Mutating a nanobody against an FMN reductase

The target is an FMN reductase from Thermodesulfobacteriota.

Target sequence: MKICTLLGSAKKKGNTGTALGWIEAELESLGHEVARIHLNNTSIHGCLGCAKCRENPDEIACVQKDEALDVMERMILSDGVLFASPIYFWGFPAQMKLLIDRCFSLVTNYHKPGHTSLMEGKRVGLLVTGGDAFEQNAEGMFTAFERFADFLLARKQGGLYLAGCSDPSAFSDVEKEKAVALARSLVG

Starting nanobody, numbered sequentially along the chain: QVQLQESGGGLVQPGGSLRLSCSASGSGERLILMGWYRQALGKQRELVANIFTLGLTDYIDSVKGRFTISRDNAKNMVYLQMNSLKPEDTAVYFCNAIAQNRANRKEINEYWGQGTQVTVSS

The two are predicted to dock like this:
């Protein structure tokens, strides 16, 4: 399969990037093609709320011609997309949320007959890292992701929250095994 | 439907350069991804480079720093500048495009050119 991974962390080698690396290595060992986009290295602007993407049926993305278009084009040409980010203030970091908001342009007729998505049937998964426990911290982020996946008509292939670490050296084989399990669930 | 026509192949000495061009023609579809694949004798076809609508690129490691892909959306052209050519670069080079149907945006089609031979030999 072709798997796109989206890294929403400022640090390439931080907790999220490290755990994502384990997932990517497992996917590659299983024979899958993996391509990472580090969203902090992209120039993506916020959604304008203009709804002009509803008026342009020949465009995949909104009327803003920035790197969000190329990221979304890679997503729709992939078999699966793994979203990977730290948790900031009970939700997605800004750089990831910018992309998520722009994905409105991938879908037509939401809440109507004929609801379609360019992500329909594609596999999606979520990796999140944070300092605090899952409880009273990450539930909302994971619920929001499930709603987003439903909006896309995507296949939800699992999520993983890795807690309690200030840096990657504190991760153990337990966290790596969970990351490996998420990789297998994404393509299973 | 999209039709792809390559040009610019040929015979060149090691260390030389070639520029491949690919023209996309047809109507009713938007070109999302354009790129180049190559197939050496007795080997499988492999990606060389590709480029998305606004310039996001991929290269295989063996050509990084030597090959540059570029795209002219107004002319529906994709180019591959090949510098510092090596005998290992000898292959048939195929233009590839992934296109979205404008009337049915969920319809994604893949197109291939006929190929152009690149031969790097002393």
């Amino acid at each position: 399969m072709k798997i796109c991974t989206l890294l929403g962390s400022a640090k390439k080698k931080g907790n999220t990037g490290t755990a994502l690396g384990w997932i990517e290595a497992e996917l590659e060992s299983l024979g899958h093609e993996v391509a990472r986009i580090h969203l902090n290295n992209t120039s993506i602007h916020g959604c304008l709320g203009c709804a002009k993407c509803r008026e342009n049926p020949d465009e995949i993305a909104c009327v803003q011609k920035d790197e969000a278009l190329d990221v979304m084009e890679r997503m729709i040409l992939s078999d699966g997309v793994l979203f990977a980010s730290p948790i900031y203030f009970w939700g997605f970091p800004a750089q990831m949320k910018l992309l998520i908001d722009r994905c409105f342009s991938l879908v037509t007729n939401y809440h109507k007959p004929g609801h379609t998505s360019l992500m329909e049937g594609k596999r999606v998964g979520l990796l999140v890292t944070g300092g605090d426990a899952f409880e009273q911290n990450a539930e909302g982020m994971f619920t929001a992701f499930e709603r987003f996946a439903d909006f896309l008509l995507a296949r939800k292939q699992g999520g993983l929250y890795l807690a309690g670490c200030s840096d990657p050296s504190a991760f153990s084989d337990v966290e790596k095994e969970k990351a490996v399990a998420l990789a297998r669930s994404l393509v299973g | 439907q999209v039709q792809l026509q390559e040009s610019g192949g040929g015979l060149v000495q090691p260390g030389g350069s070639l520029r491949l061009s690919c023209s996309a023609s047809g109507s009713g579809e938007r070109l999302i991804l354009m790129g180049w694949y190559r197939q050496a004798l007795g080997k499988q076809r492999e990606l060389v480079a590709n480029i998305f609508t606004l310039g996001l690129t991929d290269y295989i490691d063996s050509v990084k720093g030597r090959f540059t892909i570029s795209r002219d959306n107004a002319k529906n052209m994709v180019y591959l500048q090949m510098n510092s050519l090596k005998p290992e670069d000898t292959a048939v080079y195929f233009c590839n495009a992934i296109a979205q149907n404008r009337a049915n945006r969920k319809e994604i089609n893949e197109y291939w050119g006929q190929g152009t031979q690149v031969t790097v030999s002393s």

All structures here, and every gain, loss or tie in binding, are computational estimates rather than measurements.

Trial 1. Binding is evaluated for D58F, which is predicted to hurt it. In the starting design, which is the first template, the binder's D58 sits in CDR2 and forms a salt bridge with R74 on a target helix. With phenylalanine there, the model finds no reliable pose. The likely cost is the replacement of arginine's charge partner with a bulky, neutral ring. D58 stays.

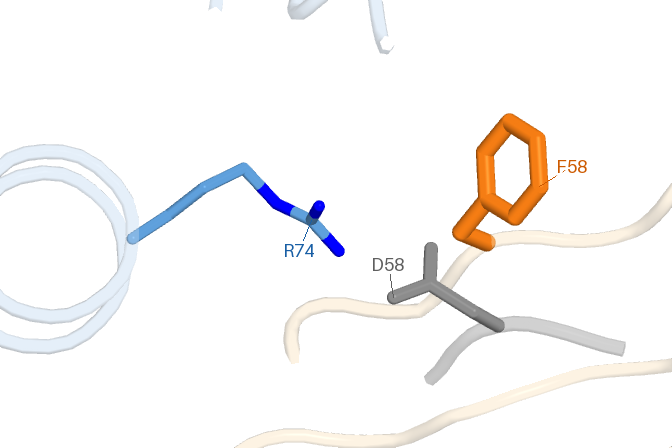
The binder's D58F beside target R74, with the old side chain in gray, the new one in orange and target residues in blue. Throughout, dashed lines are the polar contacts of just the one model drawn; a bond that most other predictions lack is treated as absent in the text.

Trial 2. Within the binder, the R105T change increases its predicted affinity for the target. R105, in CDR3, hydrogen-bonds to the backbone of target L106 and rests against target L118, whereas the shorter threonine only grazes the target's own D58. The pose shifts. Binder L54 gains packing on target D70 and binder L56 on target V71, while binder L33 leaves target L77 and binder T53 loses hydrogen bonds to target D70 and E73. The gain may come from this reseating of CDR2, though the contacts alone do not settle it. The R105T variant becomes the template.

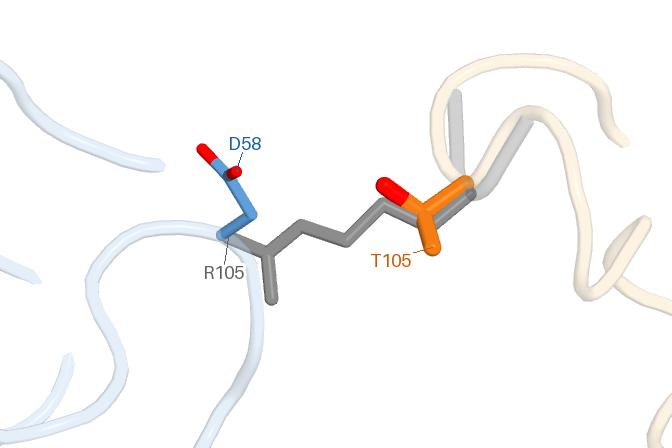
R105T near target D58, with the old binder superimposed on the new pose.

Trial 3. In terms of binding the target, L54E+L56I+T105R is expected to make the binder far inferior to the template. In CDR2, L54 lies across target K65, D66, L69 and D70, and L56 lies against target D70 and V71. Both also make backbone hydrogen bonds to that aspartate. The variant cannot be placed with confidence. A glutamate next to target D66 and D70 could well be repelled, but with simultaneous changes at binder positions 56 and 105, no single mutation can be blamed. None is kept.

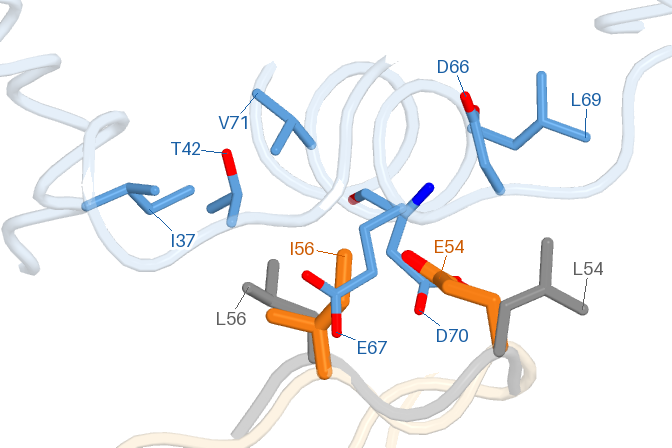
L54E and L56I near target D66, L69, D70 and V71, with the variant superimposed on the earlier design's pose.

Trial 4. When L56N is applied, modelled contact with the target weakens sharply. The binder's leucine covers target D70 and V71, and with asparagine in its place no dependable pose emerges. Asparagine is shorter and polar, so it probably cannot supply the same nonpolar packing, and its amide is costly to bury without good partners. The template keeps L56.

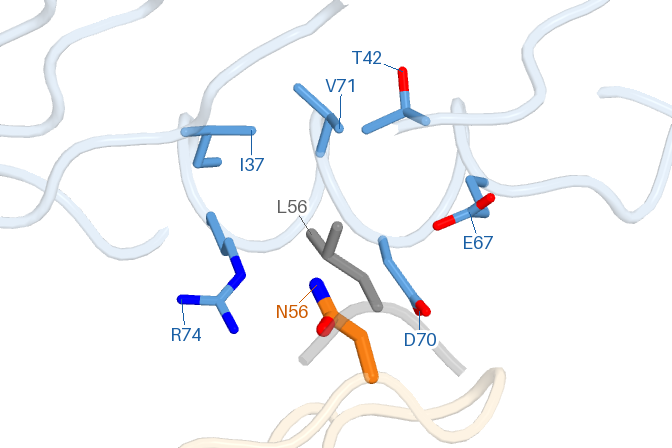
L56N with target I37, D70, V71 and their neighbors.

Trial 5. The next evaluation covers T53S+L54M+T105R, which is predicted to help binding. The pose shifts again. Where the binder's T53 only brushes target D70, S53 makes backbone hydrogen bonds with target D70 and E73, and its side chain also bonds to E73. Binder M54 keeps the leucine's contacts, and the restored R105 lies on target L118. Elsewhere, binder L33 returns to target L77 and binder K106 forms a salt bridge with target E120, while binder L56 lets go of target V71. A smaller hydroxyl residue beside a flexible methionine may let CDR2 settle against the helix, but the credit belongs to the set. The variant becomes the template, undoing the mutation from trial 2.

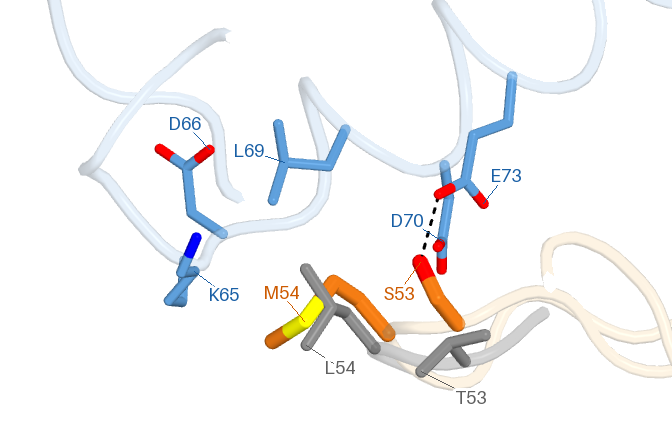
T53S and L54M against target K65, D66, L69, D70 and E73.

Trial 6. The L56I change lowers the binder's computed affinity for the target. Isoleucine keeps the leucine's packing and backbone hydrogen bond at target D70 and also touches target E67, while binder S53 adds a hydrogen bond to target D70. These contacts do not explain the decline. One possibility is that isoleucine, which branches right beside the backbone, fits this part of CDR2 less comfortably. The mutation is dropped.

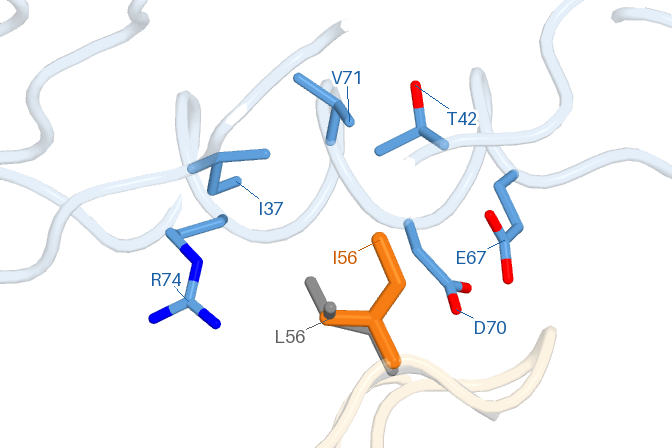
L56I among target I37, E67, D70 and V71.

Trial 7. As a binder of the target, the L33Y variant is predicted to fall far below the template. The binder's L33, in CDR1, makes a hydrophobic contact with L77 on the target helix. Tyrosine hardly reaches that residue, and binder F52 picks up contact with it. The longer, rigid ring with its polar tip seems unable to take the place of a compact aliphatic side chain. L33 is retained.

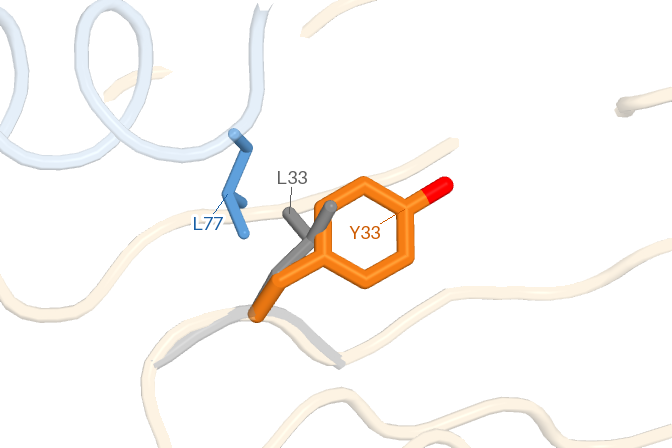
L33Y next to target L77.

Trial 8. With R105H applied, the predicted hold on the target weakens. The binder's arginine rests on target L118, whereas histidine lies against target D58 and hydrogen-bonds to its backbone. Leaving L118 is not a sufficient explanation, since threonine also leaves it in trial 2 and improves on its template. The effect of this position may depend on how the rest of the binder is seated. The template keeps R105.

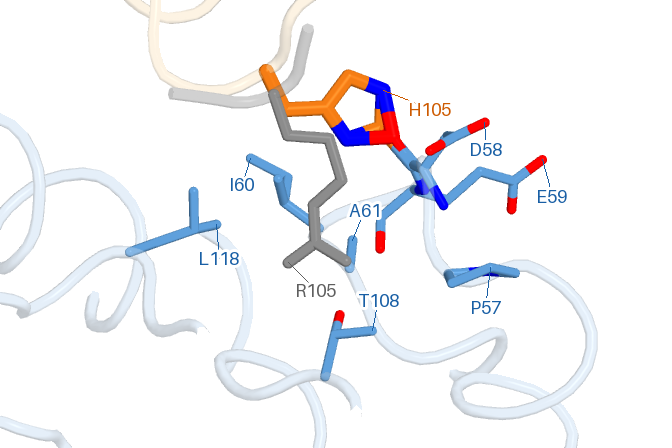
R105H with target P57, D58, E59 and L118.

Trial 9. Binding is assessed for L33F+F52L+M54K, which is predicted to hurt it badly. In the template, binder L33 meets target L77, F52 spreads over target D70, E73 and R74, and M54 covers target K65, D66, L69 and D70. The variant yields no trustworthy pose. A ring at position 33 recalls trial 7, leucine at 52 offers less flat surface, and lysine at 54 adds a charge. Any of these could contribute, and all are discarded.

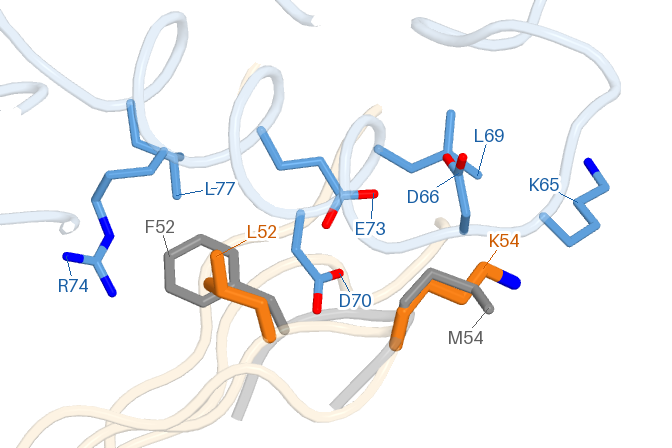
F52L and M54K beside target K65, D66, L69, D70, E73, R74 and L77.

Trial 10. In the binder's CDR3, the R102Q change reduces predicted affinity. Arginine and glutamine alike make only glancing contact with target D58, so direct contacts do not account for the loss. The target loop here is acidic, carrying D58 and E59, and removing a positive charge may weaken a longer-range attraction. R102 stays.

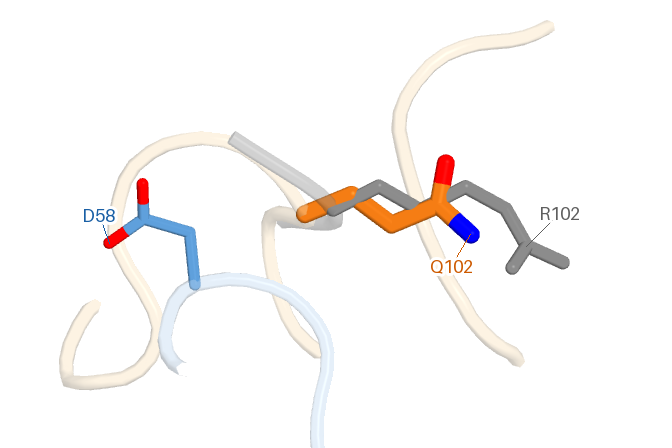
R102Q near target D58.

Trial 11. For binding the target, L56M is expected to make the binder superior to the template. Methionine preserves the leucine's packing and backbone hydrogen bond at target D70, and it also reaches I37 on a target strand. Leucine, isoleucine and asparagine are all branched, and a flexible, unbranched, nonpolar chain plausibly adapts better to this space. As the only mutation here, L56M earns the credit and enters the template.

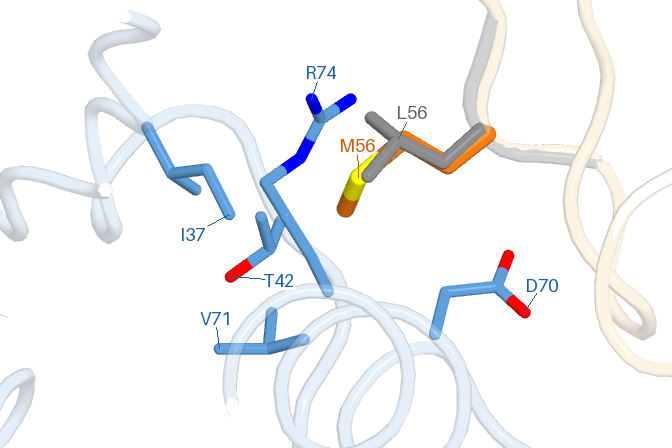
L56M with target I37, D70, V71 and R74.

Trial 12. When F52R is introduced, contact with the target should weaken greatly, according to the prediction. The binder's F52 lies over target D70, E73 and R74. Arginine still touches D70 and R74, but it loses E73 and brings its positive charge close to that of R74. Binder L33 also leaves target L77, and binder S53 and R105 lose backbone hydrogen bonds with target E73 and L106, respectively. New contacts from binder M56 to target E67 and V71 do not compensate. Repulsion and the missing ring probably both matter, and F52 stays.

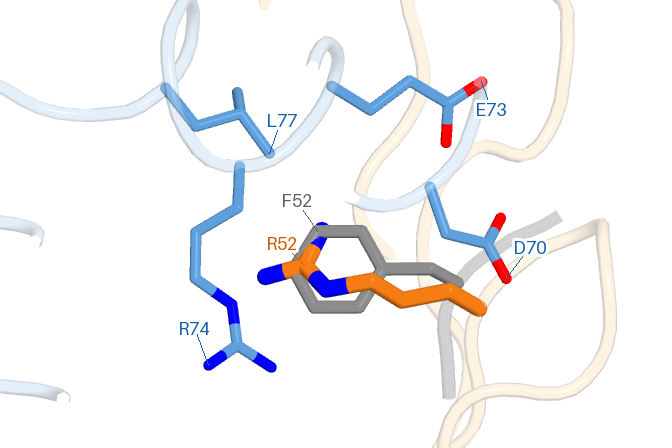
F52R facing target D70, E73, R74 and L77.

Trial 13. Binding is evaluated for F52H, which is computed to hurt it severely. The phenylalanine's packing on target D70, E73 and R74 gives way to a model with no credible pose. Histidine is aromatic and mostly neutral, so like-charge repulsion is unlikely to be the whole story at this position. The site appears to favor a broad, nonpolar ring over the hydrocarbon parts of these charged side chains. The template is unchanged.

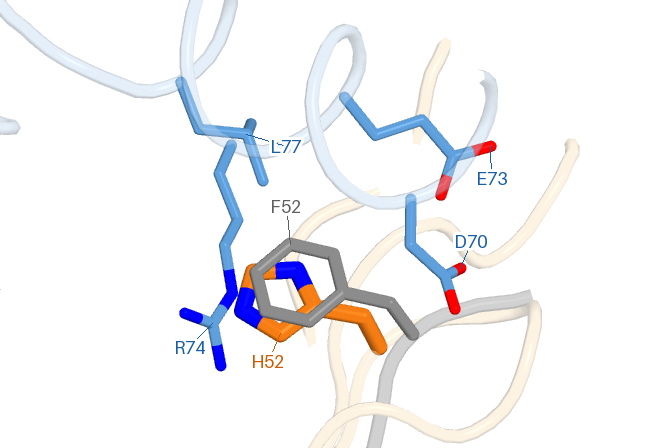
F52H beside target D70, E73, R74 and L77.

Trial 14. Within the binder, the S53T+M54K+M56L change decreases predicted affinity. Binder T53 gains packing on target L69 but lacks the serine's side-chain hydrogen bond to target D70 and its backbone bond with target E73. K54 keeps the methionine's contacts and adds a hydrogen bond to the backbone of target K65, and binder F52 picks up target L77. Binder L56 still touches target I37 and D70, so reaching I37 cannot by itself explain methionine's advantage. The thinner hydrogen bonding at position 53 and the reversal of trial 11 are plausible costs, but they cannot be separated from the lysine's effect. None is carried forward.

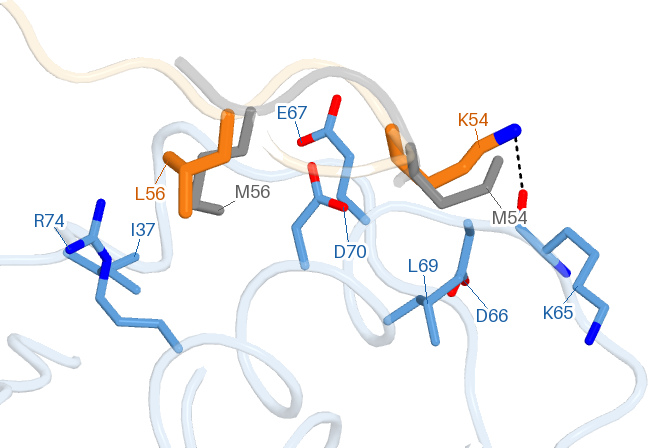
M54K and M56L near target I37, K65, D66, L69 and D70.

Trial 15. In terms of predicted binding, R105P leaves the binder about on par with the template. In this template, the binder's R105 hydrogen-bonds to the backbones of target P57 and L106 and lies against target P57, D58, E59 and L118. Proline only skims P57 and L118. That so much contact can go at no clear cost suggests, as does trial 2, that the arginine is not an anchor. The template keeps R105.

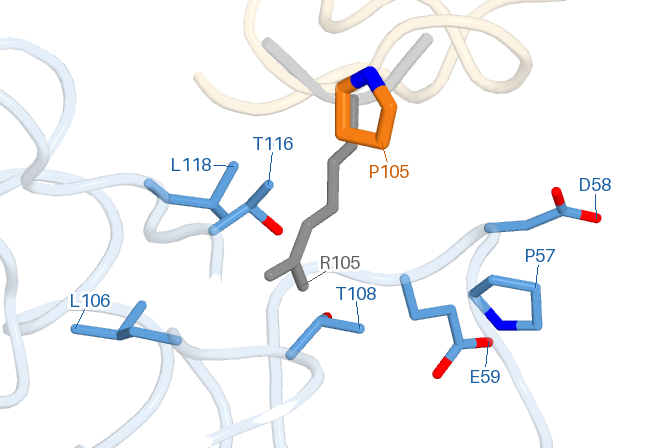
R105P with target P57, D58, E59, L106 and L118.

The best design is the template from trial 11, which differs from the start by T53S+L54M+L56M, all in CDR2. It is predicted to bind far better than the starting nanobody, and its modelled interface is confident.

Final sequence: QVQLQESGGGLVQPGGSLRLSCSASGSGERLILMGWYRQALGKQRELVANIFSMGMTDYIDSVKGRFTISRDNAKNMVYLQMNSLKPEDTAVYFCNAIAQNRANRKEINEYWGQGTQVTVSS

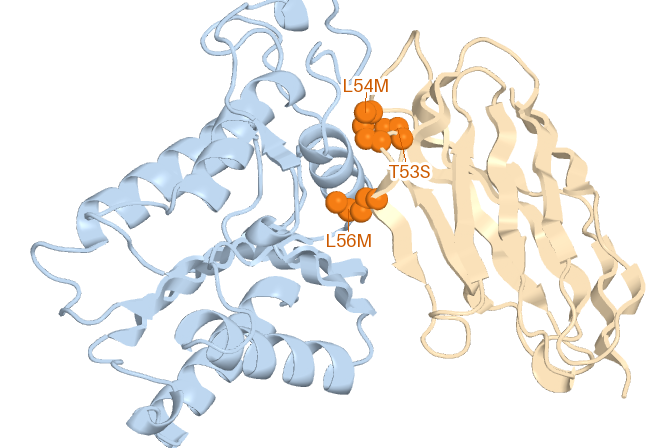
The whole final complex, with the target in pale blue, the binder in pale orange and the side chains that differ from the start as orange spheres.

Against this target, the predictions favor a binder whose CDR2 sits closely on the helix bearing L69, D70, E73, R74 and L77. Target D70 takes backbone hydrogen bonds from binder positions 53 to 56. The favored side chains are phenylalanine at 52, a flexible nonpolar methionine at 56, and an aspartate at 58 to pair with target R74. Serine at 53 and methionine at 54 are favored too, though their benefit is seen only in combination. Leucine at binder position 33 suits target L77, alongside binder I98, while binder R30 and I32 meet target E73, although those three are untested.

In CDR3, the predictions favor arginine at 102, which forms a salt bridge with target E59 in the final model, and the untested K106 pairs with target E120. Binder position 105 is more forgiving, though histidine fares worse there. The changes to avoid in the binder are arginine or histidine at 52, tyrosine at 33, asparagine or isoleucine at 56, phenylalanine at 58 and glutamine at 102. Charged residues at 54 appear only in losing combinations, which calls for caution but does not establish them as the cause.